Fitting a minibinder to a CHAD domain-containing protein

The binder covers a largely helical surface of a CHAD domain-containing protein from Chthonomonas, where hydrophobic side chains lie beside a group of arginines. It is a 68-residue minibinder that meets this surface with both its strands and its helix. Nothing here is measured: the structures are models, and every verdict on binding comes from a computed assessment of the interface.

Target sequence: MTDNQTHRPRDACTFAAQALAHRLSRMLSYFDGVLNGKDPEAVHQMRVWSRRARVVFELFANCFDEKDFKELSKELRRITRALREARDLDVMLERLQREQESLPTSQRAGIQQLCEQLTQRRAQKQREVAATLTRFEAQRVKERFEKLLAPYGATLKLRTSQKIPKNGHGKGKPTPP

Starting binder: MEIRYRYRPFTFRKGGRIFLLYEDRFPDNSPLLRLVVRDDDGERERFSFYLDDPDADPELDEHLDEIR

At the outset, the binder's strands lay F10, F12, L21 and L33 over the target's L59 to A61. The binder's F49, L51, A56 and L60 gather around the target's F15, while its helix offers D57, D61 and D65 to the target's R23 and R52. Each round makes one or more replacements in the incumbent, the best design so far, and is judged against it.

What happens when E23→Y, in the binder's second strand, is combined with L64→V in its helix? The pair is predicted to leave the stability of the complex about the same, so the starting design stays. The binder adopts a different pose, however. E23 has no steady partner, whereas Y23 hydrogen-bonds to the target's D88 and rests against D88 and M92. The binder's L64 lies against the target's R23, R52, V55 and V56, but V64 has no lasting contact. A similar outcome can thus conceal a different interface.

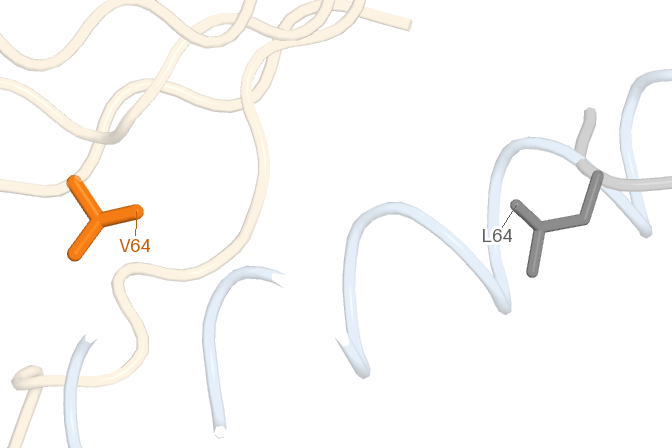
L64→V, with no target residue near enough to draw; in the close-ups, the old side chain is gray, the new one orange and target residues blue. Only one of the repeated predictions is pictured each time, with dashes for its possible hydrogen bonds; the description keeps to bonds found in a majority of the models.

How does P54→R, in the loop before the binder's helix, fare? It is predicted to destabilize the complex and is dropped. P54 has no steady contact with the target, and the variant cannot be placed reliably, so contacts offer no explanation. Proline restricts the backbone, and it may help shape this loop.

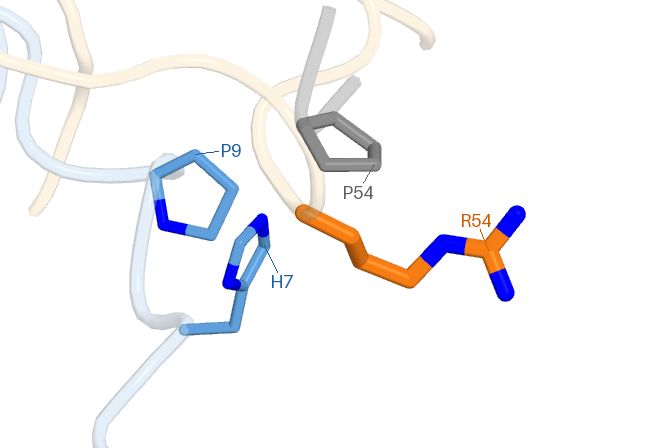
P54→R with the target's H7 and P9.

What does K14→R do in the binder's first strand? Predicted stability hardly moves, and the incumbent stays. Both side chains are long and positive, and neither holds onto the target in these models. Elsewhere, the binder's Y7 loses touch with the target's C13 and N62, at no evident cost.

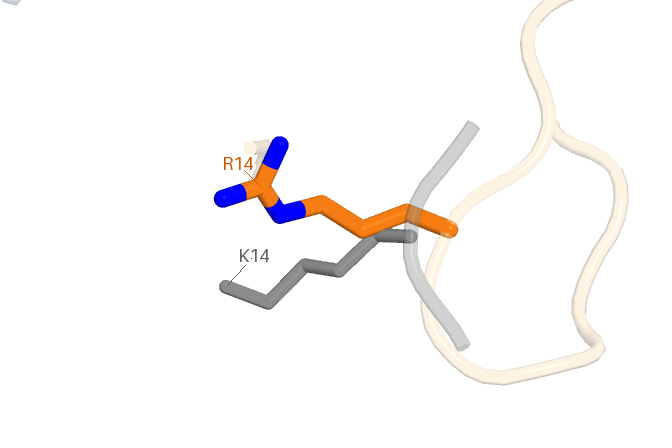
K14→R, with no target residue near enough to draw.

What follows from R68→D at the binder's C-terminus? The replacement is predicted to destabilize the complex and is set aside. R68 only grazes the target's R51, and the aspartate variant has no dependable pose. An acid near a target arginine might seem a natural match, but neighbouring charges alone do not foretell the outcome, and the contacts leave it unexplained.

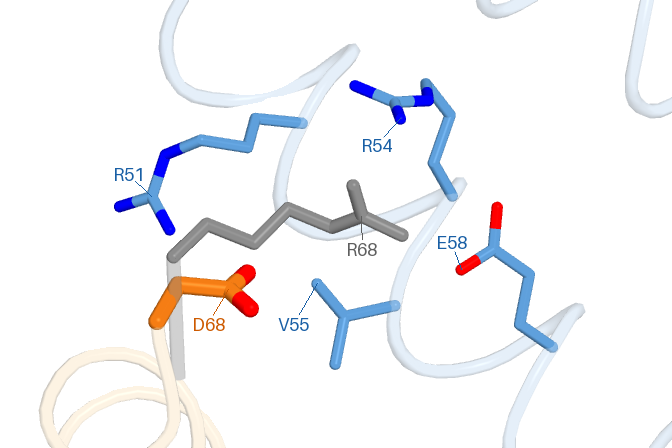
R68→D with the target's R51, R54, V55 and E58.

And if E23→Y accompanies R68→D? Destabilization is again predicted, so neither is kept. The binder's position is too uncertain to assign partners to either new residue. Since R68→D is unfavorable alone, this round says little about the tyrosine, except that it does not rescue the aspartate.

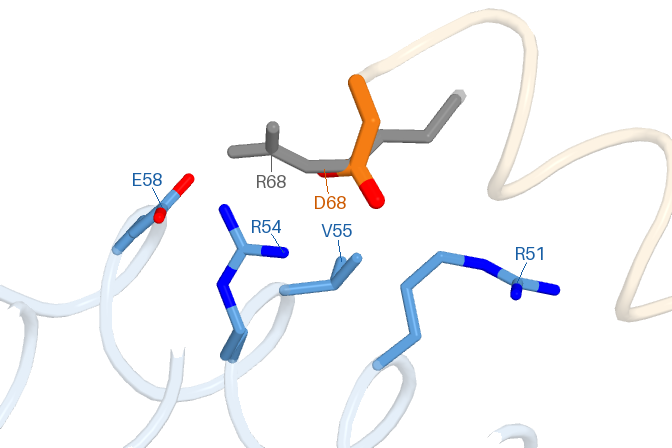
R68→D with the target's R51, R54, V55 and E58 nearby.

What is the effect of L60→T in the binder's helix? It is predicted to destabilize the complex, and leucine stays. L60 sits against the ring of the target's F15, while the threonine variant finds no clear placement. Threonine is shorter, more polar and less suited to a helix, so it plausibly covers that ring less well.

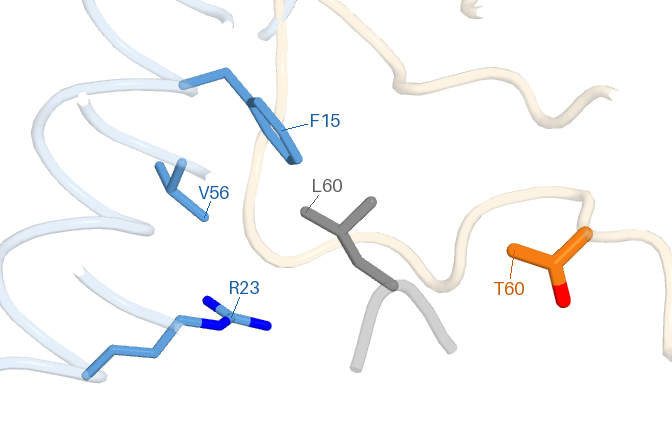
L60→T with the target's F15, R23 and V56.

How does the complex respond to F10→L in the binder's first strand? The prediction is destabilization, and the incumbent holds. F10 touches the target's L59 and A61, but with leucine the binding arrangement becomes uncertain. Keeping the side chain hydrophobic is evidently not enough to preserve the fit of this design.

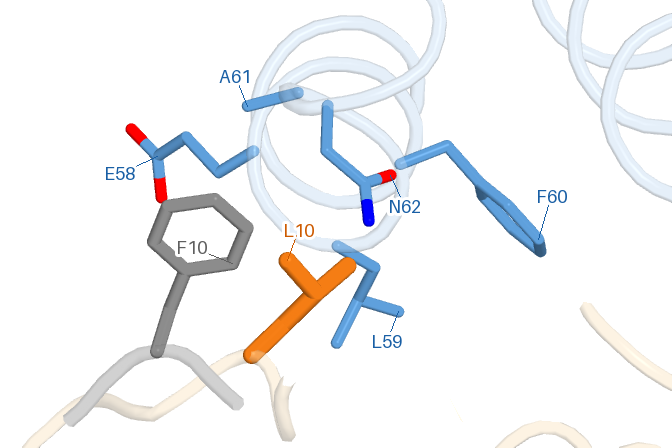
F10→L with the target's E58 through N62.

What about P54→A in the binder's loop? Alanine is predicted to destabilize the complex and is discarded. There is no steady contact to lose, yet the pose again becomes unreliable. A small neutral residue and a large charged one now share an outcome, which suggests that the loss of proline's backbone restraint matters more than what takes its place.

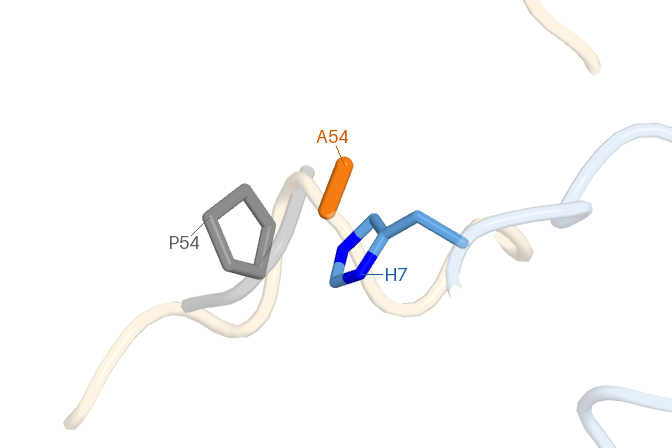
P54→A with the target's H7.

What does the binder's L64→V do by itself? Alone, it is predicted to destabilize the complex, so L64 remains. Leucine reaches the target's V55 and V56 as well as R23 and R52, whose long side chains offer some nonpolar surface. Valine is a carbon shorter and probably cannot span this site. The variant has no trustworthy pose, and even in the first round, where a different pose appears, V64 finds no steady partner.

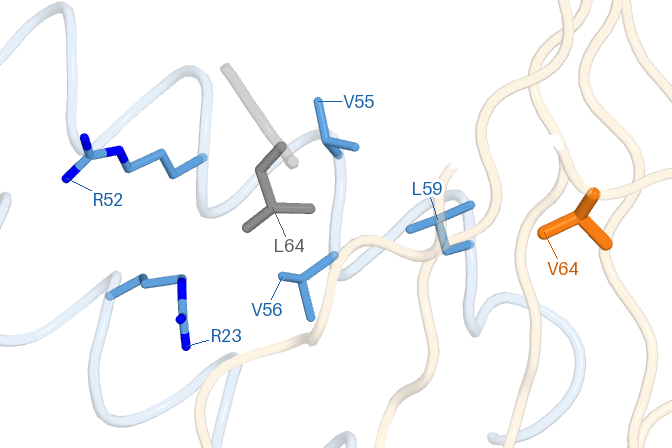
L64→V with the target's R23, R52, V55, V56 and L59.

Where does P9→L, in the binder's first strand, lead when paired with R68→D? Together they are predicted to destabilize the complex, and both are dropped. The binder's P9 has no steady contact, and the new model is too doubtful to show what leucine might touch. R68→D could account for the loss, so the leucine cannot be judged separately.

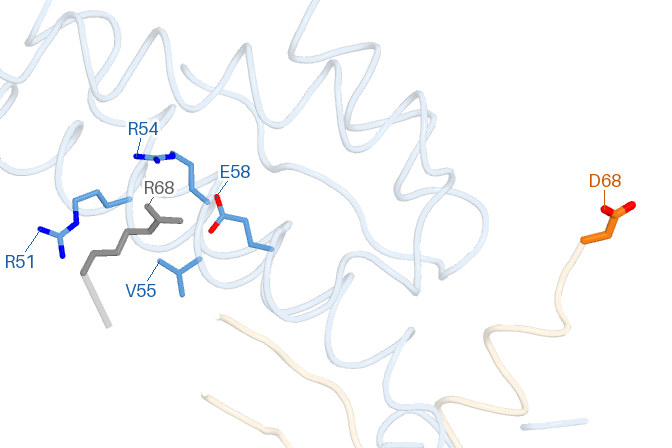
R68→D beside the target's R51, R54, V55 and E58.

How does L60→Q behave in the binder's helix? It is predicted to destabilize the complex and is not retained. As with threonine, no convincing pose takes the place of the one in which leucine meets the target's F15. Glutamine is longer than threonine and comfortable in helices, so the likelier common cause is a polar group where F15 favors a hydrophobic neighbour.

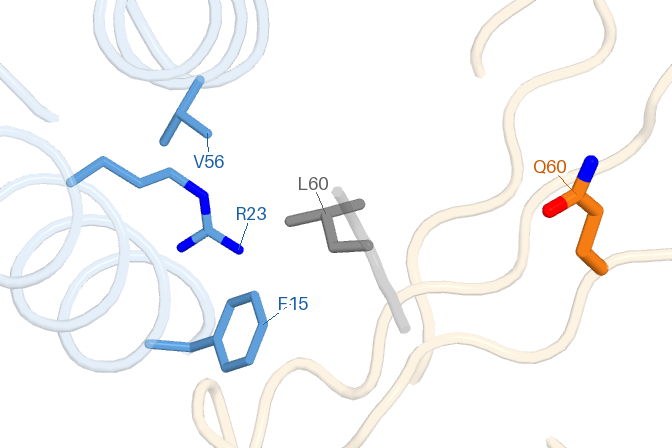
L60→Q with the target's F15, R23 and V56.

What comes of D52→H, in the loop after the binder's fourth strand? The complex is predicted to be destabilized, and aspartate stays. The binder's D52 rests against the target's P9, whereas the histidine variant cannot be positioned with any assurance. A bulkier ring, or the missing negative charge, might disturb this loop, but the single modest contact does not settle the cause.

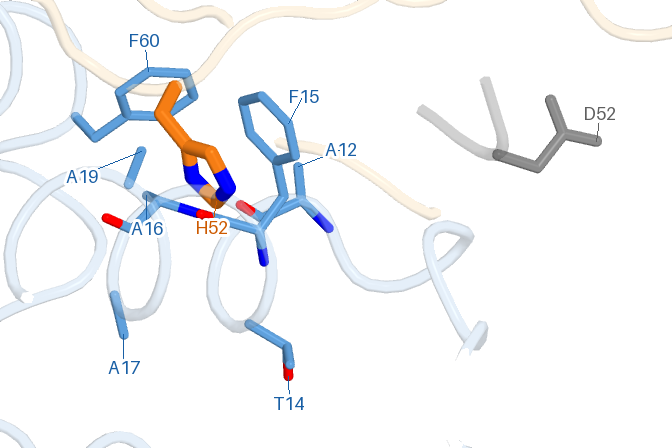
D52→H with target residues including A12, F15, A19 and F60.

What happens with D61→I in the binder's helix? Isoleucine is predicted to destabilize the complex and is rejected. The binder's D61 forms salt bridges with the target's R23 and R52 and also lies against W49. The variant's placement is unresolved, but isoleucine cannot form salt bridges. Leaving those arginines without their shared acidic partner is the probable cost.

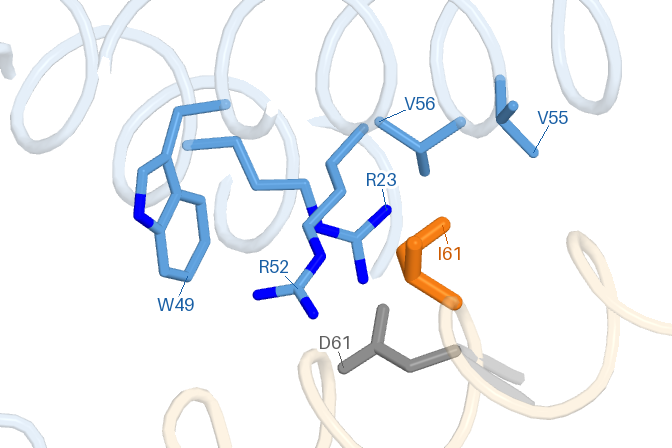
D61→I with the target's R23, W49, R52, V55 and V56.

How does D53→Y, in the loop before the binder's helix, turn out? It is predicted neither to stabilize nor to destabilize the complex appreciably, and the incumbent is unchanged. D53 has no steady partner, and Y53 merely brushes the target's G172. The pose shifts, with the binder's Y7 leaving the target's C13 and its D57 losing hydrogen bonds to the target's H22 and R23. The large ring finds little to cover here.

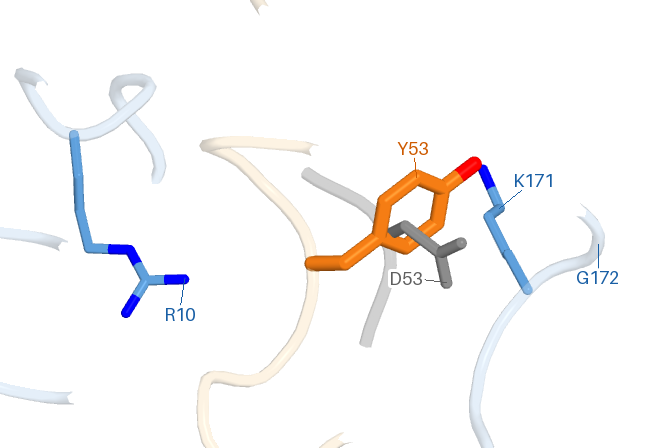
D53→Y with the target's R10, K171 and G172.

What results when the binder's strands receive P9→L and E23→Y together? The pair is predicted to stabilize the complex greatly, and this design becomes the incumbent. Neither old residue has a steady contact. In a shifted pose, the binder's L9 lies against the target's P9 and F60, while its Y23 covers the target's P9, D11 and A12 and hydrogen-bonds to D11. The binder's R25 gains a salt bridge to D11, and its R68 a backbone hydrogen bond to the target's R51. The binder's Y7 moves from the target's A12, C13 and C63 to its P9.

The chemistry is plausible: leucine adds hydrophobic surface and restores the backbone NH that proline lacks, while tyrosine can donate a hydrogen bond to an aspartate that glutamate would repel. Neither replacement has been tried alone, however, so the credit belongs to the pair.

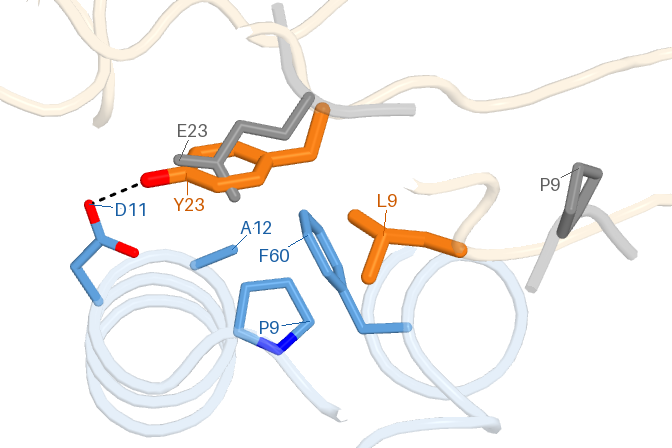
P9→L and E23→Y with the target's P9, D11, A12 and F60.

What do R8→F and L21→M, in the binder's first and second strands, do to this incumbent? They are predicted to destabilize the complex severely, and neither is carried forward. The binder's R8 only skims the target's N62, while L21 sits against the target's L59 and F60. The variant has no reliable pose. Methionine may fit that hydrophobic patch less snugly, or phenylalanine may suit the polar surroundings poorly, but the two effects cannot be separated.

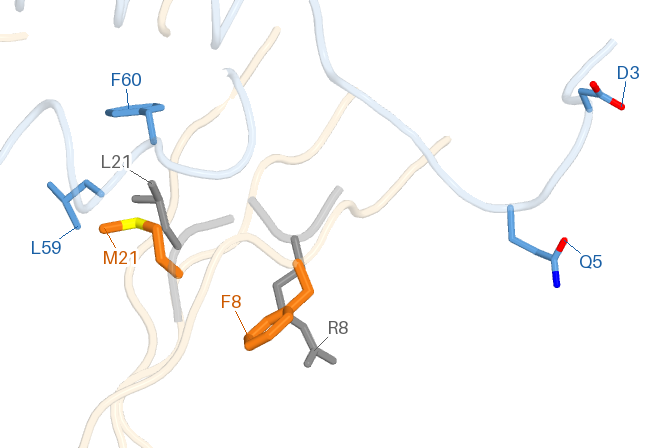
R8→F and L21→M with the target's D3, Q5, L59 and F60.

How does F10→S fare in the binder's first strand? A large stabilization of the complex is predicted, making this the new incumbent. F10, which by now touches the target's E58, L59 and A61, gives way to a serine that hydrogen-bonds to the backbone of L59. The binder's F12 and L35 both gain contact with L59. Meanwhile, the binder's R68 loses its backbone hydrogen bond to the target's R51 and sits close to that like charge.

A small side chain may let the strands settle closer while adding a well-placed hydrogen bond. Leucine, still bulky and lacking a hydroxyl, offers neither advantage, although it was tried before the pose shifted, so the comparison is imperfect.

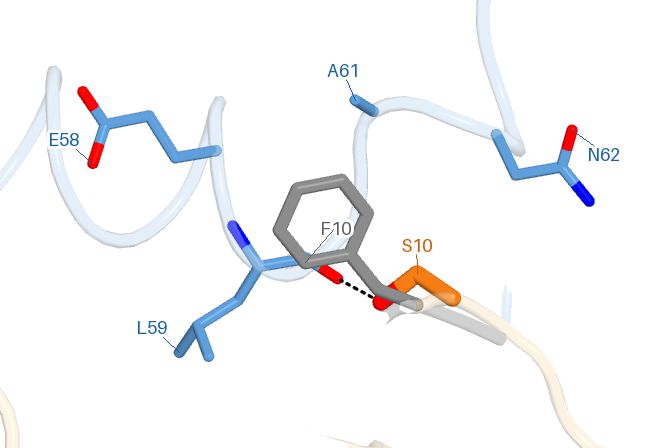
F10→S with the target's E58, L59, A61 and N62.

What does L20→T do in the binder's second strand? It is predicted to stabilize the complex and is kept. Neither residue has a steady contact with the target, so the effect appears indirect. The binder's Y7 gains contact with the target's Q5, and its L9 reaches A12 and gains a backbone-to-backbone hydrogen bond with the target's A61, while losing a backbone hydrogen bond involving N62. Threonine favors strands and may adjust the sheet, though the contacts do not establish this.

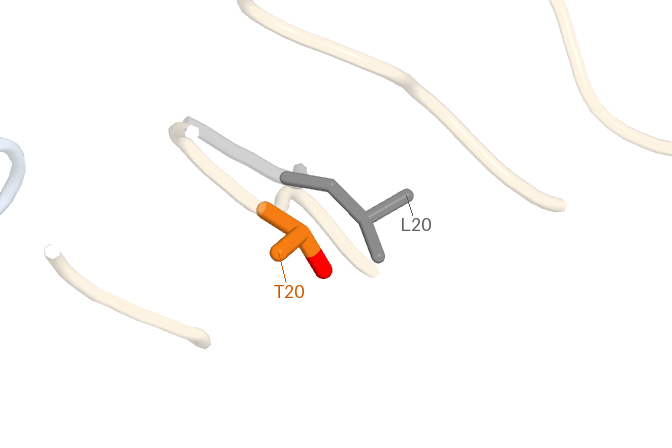
L20→T, with no target residue near enough to draw.

The best design overall carries P9→L, F10→S, L20→T and E23→Y, and its complex is predicted to be far more stable than the starting one, with a confidently modelled interface.

Final binder: MEIRYRYRLSTFRKGGRIFTLYYDRFPDNSPLLRLVVRDDDGERERFSFYLDDPDADPELDEHLDEIR

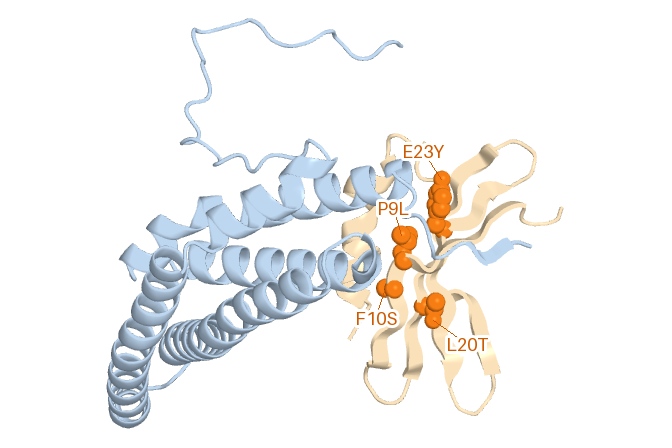
The whole final complex, with the target in pale blue, the binder in pale orange and the side chains that differ from the start as orange spheres.

What, then, does this target want from a binder? The predictions favor hydrophobic cover for the target's F15, V55, V56, L59 and F60. The binder's L60 and L64 have the most direct support, with F12, L21, L33, L35, F49, L51 and I67 also contributing contacts. The target's R23 and R52 favor acidic partners, above all the binder's D61, flanked by D57 and D65.

Along the target's L59 to N62, the predictions favor a binder strand that hydrogen-bonds to the backbone, with a small serine at position 10 and leucine at 9. That leucine, together with the binder's Y23, covers the target's P9 and A12, while Y23 and R25 supply polar partners for the target's D11. Away from direct contact, proline at binder position 54 and threonine at 20 are preferred. The models discourage polar residues at binder position 60, valine at 64, loss of the acid at 61, histidine at 52, aspartate at 68 and the pairing of F8 with M21.